The target was human PRELI domain-containing protein 2 (PRELID2). Its binding site lay across a set of β-strands and an adjoining loop, and the binder was a nanobody of 128 residues.

Target sequence: MGVSVDVHQVYKYPFEQVVASFLRKYPNPMDKNVISVKIMEEKRDESTGVIYRKRIAICQNVVPEILRKSLSTLVILCWKKVSILKVPNIQLEEESWLNPRERNMAIRSHCLTWTQYASMKEESVFRESMENPNWTEFIQRGRISITGVGFLNCVLETFASTFLRQGAQKGIRIMEMLLKEQCGAPLAE

Starting nanobody: EVQLVESGGGLVQPGGSLRLSCAASGFTFSYDNMWWVRQAPGKGLEWVSEFSYSGSSTKYPDSVKGRFTISRDNAKNTLYLQMNSLRPEDTAVYYCAQETPEYWFALYEGKEPTWDERGQGTLVTVSS

Folding the sequences together gives this model.
């Protein structure tokens, strides 16, 4: 059992500009929770032109701060019972397949932290819009499943899904800001 | 809760026509790309049409192009597939599906997509 968060966004900028902005998204002063990003592997398929990339991101763990500010009895119980949530940083692994010829990019990430108790995965696609070749579709699905905390699993999953939605909205705002700064006003119809 | 319900399947003779419907609830059509996919007996899922989130663009593989037409009625939250000049090889269970990133990862990993966000399907049999 787990929760899923879906996002669909259209950036009114060409695929190449959106991908360039995405690849520069971290580190970014507007997202202070991302401490560092390191490329672990990169391969290019010469026959297709597809570029595979694996990155590790280290992020500040803001979960204890969010839980501490809650007044909910159930959330406070989660705080007291789940000491593993108190680690200072979390690690995320990201894999990407960039296809410049077909103008799409697939991205898959998952959390390397808390794997005994949680599965946190995210899958995203950038693709040229069918509506307008100067626009880029962004499709994302985040999934969180928590086990090993007993009756609190559903409470933590609900709380985590709210956090995931807020993080997706922040990511969209960062992308729109970067695109505007680097590429100017959005392209109309 | 997302729900997709296909209907309109049945038995039809070669050269005939049939119109499939997909009633959707739990989400708004205008925010998601939608697909019709089919599964012939003993075969994997095959894409037959894609409909853009705004309704302004459609796609078809060569095997059905010119014969099949996808459309949408936003007021009824219903997706349609008009199938003309039907052939015996069009015999399959037809599903409507919401686009998800899983499709793209299956392609990059060389796997068959599961189309997890689809309905139960409606059977179309094209036979004399």
């Amino acid at each position: 059992m787990g929760v899923s968060v879906d996002v669909h966004q259209v950036y009114k900028y060409p695929f190449e500009q959106v991908v360039a902005s995405f690849l520069r998204k971290y580190p970014n002063p507007m997202d202070k929770n991302v401490i560092s990003v390191k490329i672990m592997e990169e391969k290019r398929d010469e026959s297709t032109g597809v570029i595979y990339r694996k990155r590790i991101a280290i992020c500040q763990n803001v979960v204890p701060e969010i839980l501490r500010k809650s007044l909910s009895t159930l959330v406070i119980l989660c705080w007291k019972k789940v000491s593993i949530l108190k680690v200072p940083n979390i690690q995320l692994e990201e894999e990407s397949w960039l296809n410049p010829r077909e103008r799409n990019m697939a991205i898959r990430s998952h959390c390397l932290t808390w794997t005994q108790y949680a599965s946190m995965k995210e899958e995203s696609v950038f693709r040229e819009s069918m509506e307008n070749p100067n626009w880029t579709e962004f499709i994302q699905r985040g999934r969180i499943s928590i086990t090993g905390v007993g009756f609190l699993n559903c409470v933590l999953e609900t709380f985590a899904s709210t956090f995931l939605r807020q993080g997706a909205q922040k990511g969209i705002r960062i992308m729109e800001m970067l695109l505007k700064e680097q590429c100017g006003a959005p392209l109309a119809e | 809760e997302v729900q997709l319900v296909e209907s309109g399947g049945g038995l039809v003779q070669p050269g005939g026509s049939l119109r499939l419907s997909c009633a959707a609830s739990g989400f708004t059509f205008s925010y998601d790309n939608m697909w019709w996919v089919r599964q012939a007996p003993g075969k994997g899922l095959e894409w037959v049409s894609e409909f853009s989130y705004s309704g302004s663009s459609t796609k078809y593989p060569d095997s059905v192009k010119g014969r099949f037409t996808i459309s949408r009625d936003n007021a009824k939250n219903t997706l349609y597939l008009q199938m003309n000049s039907l052939r015996p090889e069009d015999t399959a269970v037809y599903y409507c599906a919401q686009e998800t990133p899983e499709y793209w990862f299956a392609l990059y990993e060389g796997k068959e997509p599961t189309w997890d966000e689809r309905g139960q399907g409606t059977l179309v049999t094209v036979s004399s």

Residues are numbered sequentially along each chain, not by an antibody convention. The nanobody's CDR1 met target His8 and Glu137, CDR2 lay against the target loop carrying Met130 and Glu131, and CDR3 spread over the strands.

All structures and binding changes were predicted by computation, not measured. Each candidate was made from the best design so far, called the baseline, and compared with it.

## Candidate 1: Pro101Tyr

Pro101 in CDR3 rested against target Glu123, Ile139, Gln140 and Arg141. Its replacement by tyrosine was predicted to be severely damaging. No reliable binding arrangement emerged, so new contacts could not be assigned. Proline is compact and restrains the backbone, and tyrosine may have both crowded the site and loosened the loop.

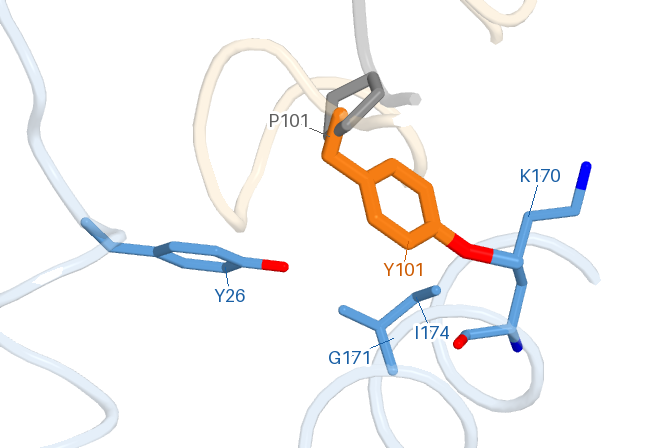
Pro101Tyr is overlaid near target Tyr26, Lys170, Gly171 and Ile174, with the old side chain gray, the new one orange and target residues blue. Here and below, any dashes link polar atoms that lie close in one sampled model; the description keeps to bonds found in a majority of the models.

## Candidate 2: Tyr53Phe

This mutation removed the hydroxyl from a CDR2 ring that touched target His8, Val10, Glu131 and Glu137. The calculation strongly disfavored it and left the nanobody's placement uncertain. The hydroxyl may have suited the two nearby carboxylates, although no hydrogen bond had been assigned to it, and the contacts did not explain so large an effect.

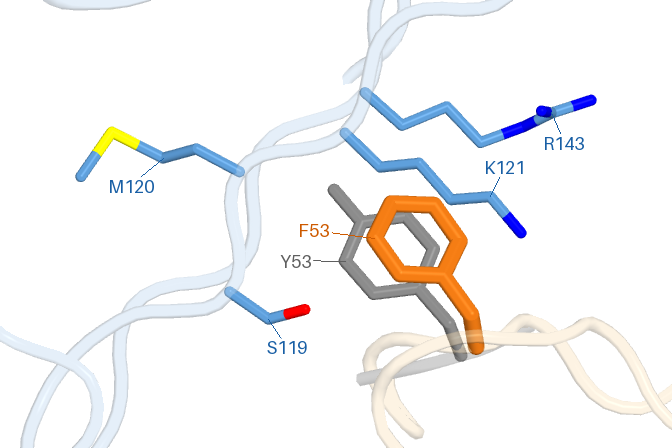
Tyr53Phe is overlaid near target Ser119, Met120, Lys121 and Arg143.

## Candidate 3: Tyr31Ser/Gln98Lys

Tyr31 in CDR1 made a backbone hydrogen bond to target His8, while Gln98 in CDR3 had no consistent partner on the target. Together, the two mutations were predicted to improve binding, and both entered the baseline.

Ser31 only grazed His8, whereas Lys98 formed a salt bridge with target Asp6, despite lying near the positive target Arg141. The new ion pair was a plausible source of the gain, but neither mutation was tested alone.

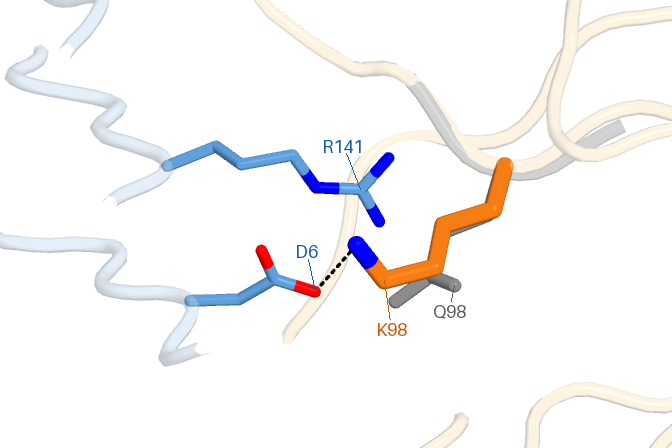
Gln98Lys is shown with target Asp6 and Arg141.

## Candidate 4: Ser31Tyr/Tyr108Gly

Ser31, in marginal contact with target His8, reverted to tyrosine. Glycine also replaced Tyr108 in CDR3, which lay against target Val50, Trp97, Asn99 and Ala106 and hydrogen-bonded to Asn104. The pair was predicted to weaken binding greatly, and no dependable complex was obtained. Losing a well-packed ring seemed the likelier cause, though the reversion could have contributed.

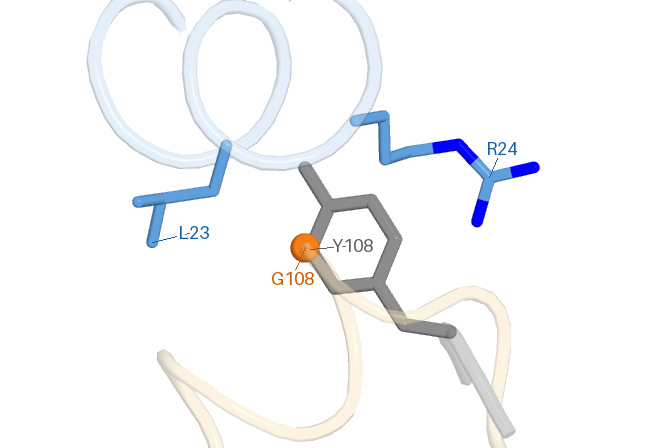
Tyr108Gly is overlaid near target Leu23 and Arg24.

## Candidate 5: Asp32Phe

Asp32 in CDR1 scarcely reached target His8. Phenylalanine in its place was predicted to impair binding severely. The resulting pose was too uncertain to interpret, and the loss of so slight a contact offered no explanation.

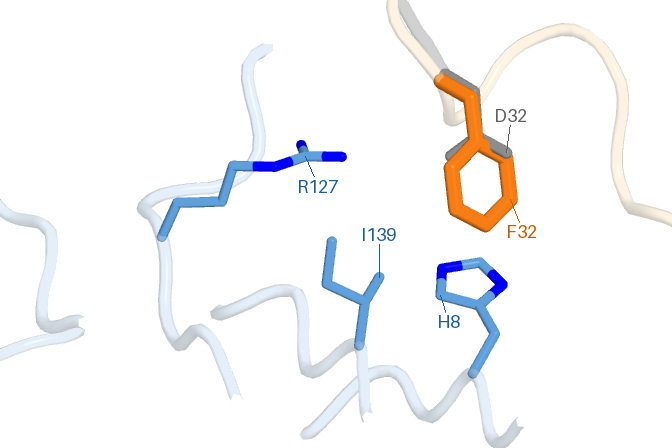
Asp32Phe is overlaid near target His8, Arg127 and Ile139.

## Candidate 6: Asp32Met

The same aspartate, at the edge of target His8, was changed to flexible, nonpolar methionine. This was predicted to be tolerated without clear gain, and the baseline kept Asp32. Met32 packed against His8, while binder Glu117 came close to the similarly charged target Asp6. Any benefit from the added packing was apparently small or offset.

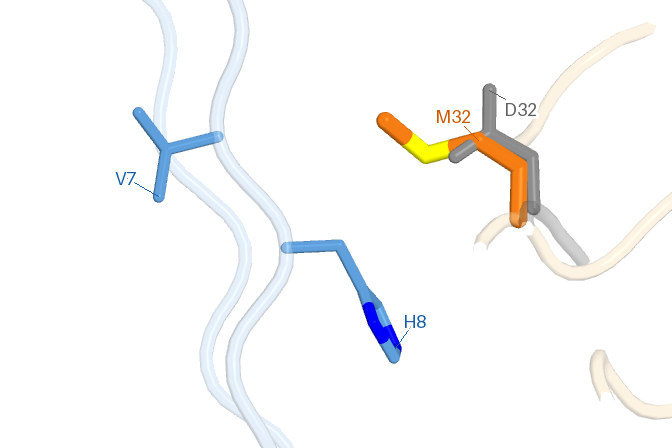
Asp32Met is shown with target Val7 and His8.

## Candidate 7: Ser31Tyr/Asn33Gln

Tyrosine again replaced Ser31 beside target His8, and Asn33, which hydrogen-bonded to target Glu137, was lengthened to glutamine. The combination was heavily disfavored by the calculation and gave no trustworthy pose. An extra methylene could have moved the amide out of register with Glu137. However, Ser31Tyr was shared with candidate 4 and never tested alone on this baseline, so the cause remained unresolved.

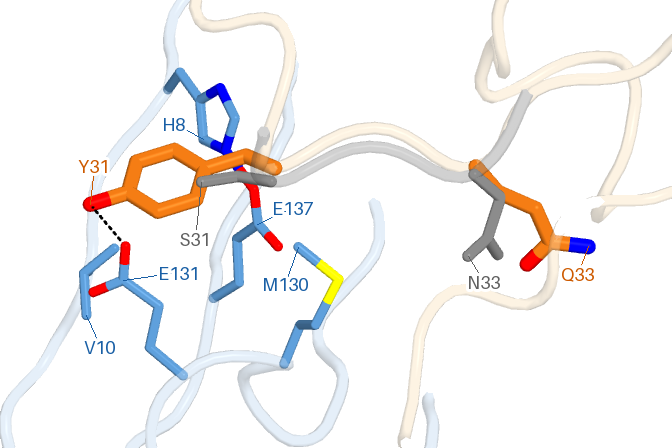
Ser31Tyr/Asn33Gln is overlaid near target His8, Val10, Met130, Glu131 and Glu137.

## Candidate 8: Asp32Trp

Tryptophan replaced Asp32 and its glancing contact with target His8. The mutation was predicted to strengthen binding and was carried forward.

Trp32 lay across target Asp6, Val7, His8 and Ile139, and binder Glu117 again approached Asp6. The broad indole may have helped by covering more of the strand surface. Aromatic character alone could not account for this, since phenylalanine had fared so poorly in the same background.

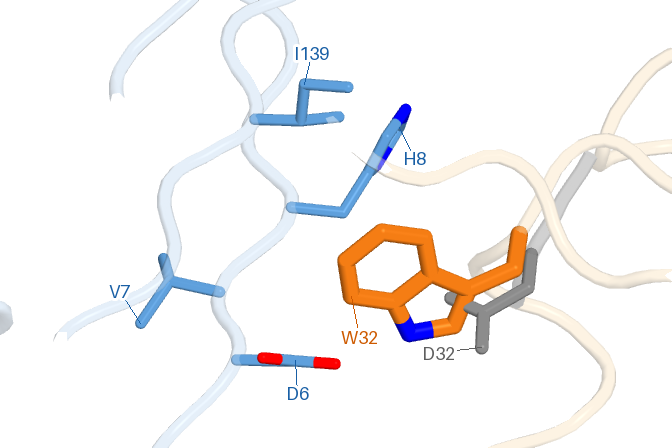
Asp32Trp is shown with target Asp6, Val7, His8 and Ile139.

## Candidate 9: Tyr108Ser

Tyr108, which covered target Val50, Trp97, Asn99 and Ala106 and hydrogen-bonded to Asn104, was now changed by itself. Serine was predicted to be highly damaging, and the nanobody could no longer be placed with confidence. Although serine retained a hydroxyl, it presumably lacked the reach and nonpolar surface that this patch required. The same reasoning fitted the glycine in candidate 4.

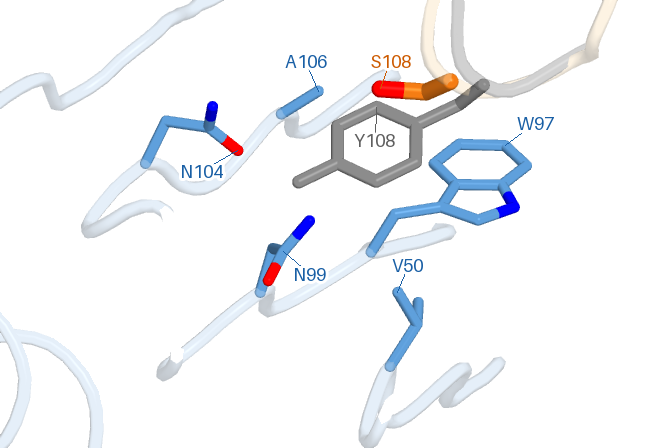
Tyr108Ser is shown with target Val50, Trp97, Asn99, Asn104 and Ala106.

## Candidate 10: Phe51Ile

Phe51 in CDR2 only brushed target Met130. Its replacement by isoleucine was predicted to be advantageous, and this candidate became the baseline. Ile51 touched Met130 just as lightly, so direct contacts did not explain the gain. The β-branched side chain may have fitted better within the nanobody, supporting the neighboring CDR2 residues that faced the target loop.

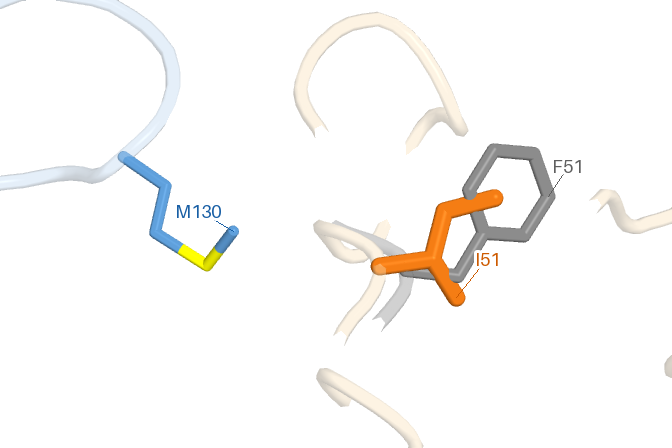
Phe51Ile is shown with target Met130.

## Candidate 11: Glu99Lys

Glu99 in CDR3 formed a salt bridge with target Arg127 and rested on Ile139, close to the negative Glu137. Reversing its charge was predicted to weaken binding sharply.

Lys99 lost the bridge and kept only a trace of contact with Ile139. Binder Glu50 also lost its bridge to Arg127, and binder Trp32 and Tyr53 lost their packing against target Val7 and His8, respectively. New contacts, including a salt bridge from binder Glu102 to target Arg141, did not compensate. A positive charge facing Arg127 probably unsettled the interface well beyond the mutated residue.

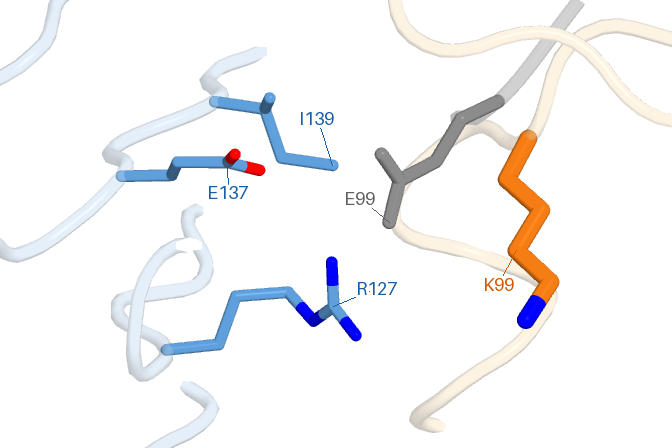
Glu99Lys is shown with target Arg127, Glu137 and Ile139.

## Candidate 12: Trp32Gln

Glutamine replaced the indole that spanned target Asp6, Val7, His8 and Ile139. Predicted binding was essentially unchanged, and Trp32 stayed in the baseline.

Gln32 hardly reached His8. Binder Thr100 and Asp116 lost contacts with target Arg141, but binder Glu117 also moved away from the like charge of Asp6, which may have offset the losses. With Ile51 present, at least, the indole's broad packing appeared dispensable.

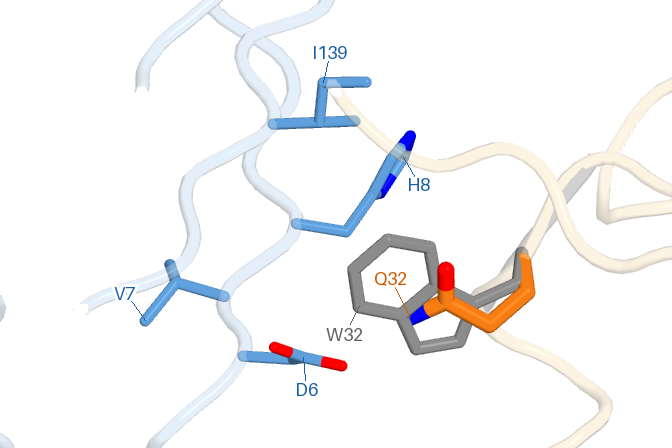
Trp32Gln is shown with target Asp6, Val7, His8 and Ile139.

## Candidate 13: Glu50Tyr

Glu50 in CDR2 formed a salt bridge with target Arg127 and lay against Met130. Tyrosine was neither favored nor disfavored by the calculation, so the glutamate was retained.

Tyr50 preserved the Met130 contact without the bridge. Binder Lys59 withdrew from both Met130 and the positive Arg127, and binder Asp116 lost its bridge to target Arg141. Reduced repulsion may have balanced these losses, particularly with binder Glu99 still available to pair with Arg127.

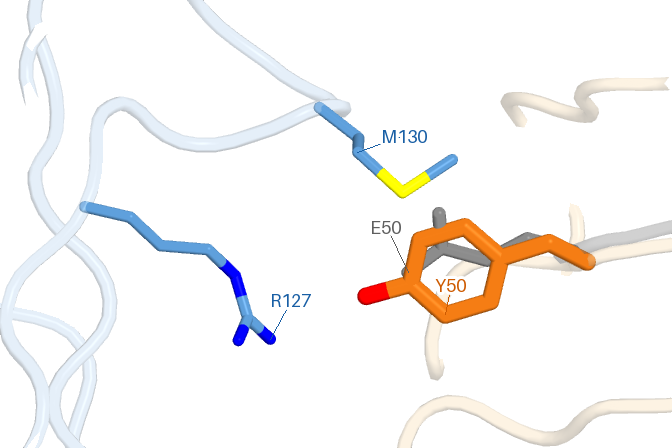
Glu50Tyr is shown with target Arg127 and Met130.

## Candidate 14: Glu117Asp

Glu117 in CDR3 paired with target Arg141 while lying near target Asp6. Shortening it to aspartate was predicted to be neutral, and the baseline stood. Asp117 kept both relationships. Binder Ser31 gained packing against target His8, while binder Thr100 and Asp116 lost contact with Arg141. Either acidic side chain appeared able to serve here.

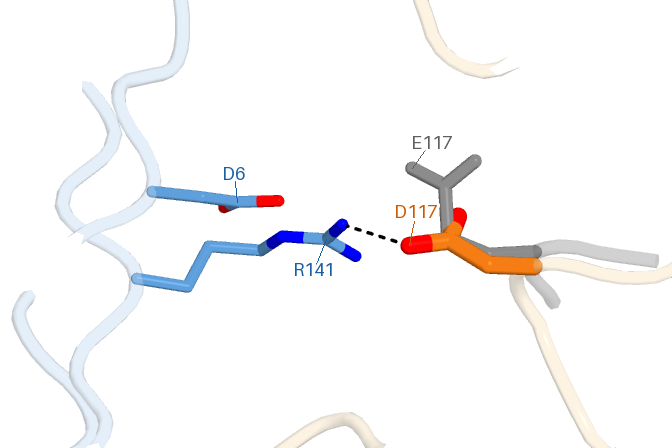
Glu117Asp is shown with target Asp6 and Arg141.

## The resulting design and the target's preferences

The best design was candidate 10, which carried Tyr31Ser/Asp32Trp/Phe51Ile/Gln98Lys. The calculation strongly favored it over the starting nanobody, and its interface was predicted with confidence.

Final nanobody: EVQLVESGGGLVQPGGSLRLSCAASGFTFSSWNMWWVRQAPGKGLEWVSEISYSGSSTKYPDSVKGRFTISRDNAKNTLYLQMNSLRPEDTAVYYCAKETPEYWFALYEGKEPTWDERGQGTLVTVSS

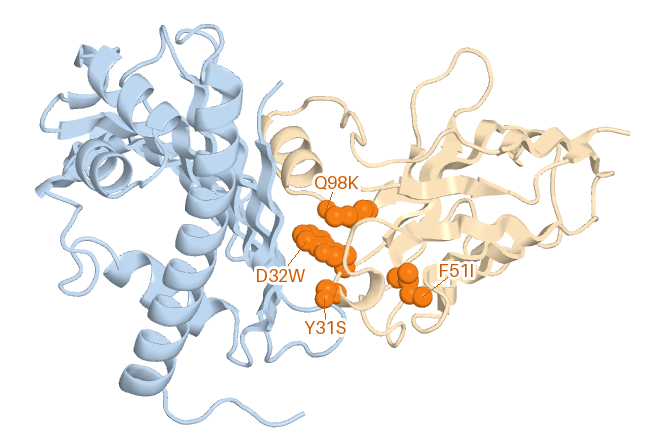
The final complex is shown with the target pale blue, the binder pale orange and side chains that differ from the start as orange spheres.

The predictions favored a binder with compact proline at 101, tyrosine at 108 over the patch around target Trp97, tyrosine with its hydroxyl at 53, and an acid at 99 facing target Arg127. Binder Trp104 and Phe105 added aromatic packing on the strands, and CDR2 serines hydrogen-bonded to target Glu131, though these residues were not varied. Isoleucine was preferred to phenylalanine at binder position 51, and Ser31 and Lys98 were favored as a pair, with the lysine reaching target Asp6.

Other binder positions allowed more latitude: glutamate or tyrosine served at 50, and either acid at 117. At 32, tryptophan was preferred to aspartate and later matched by glutamine, but phenylalanine was strongly disfavored. The predictions also argued against a bulky ring at 101, a small residue at 108, loss of the hydroxyl at 53, a positive charge at 99, and the combination of Tyr31 with Gln33.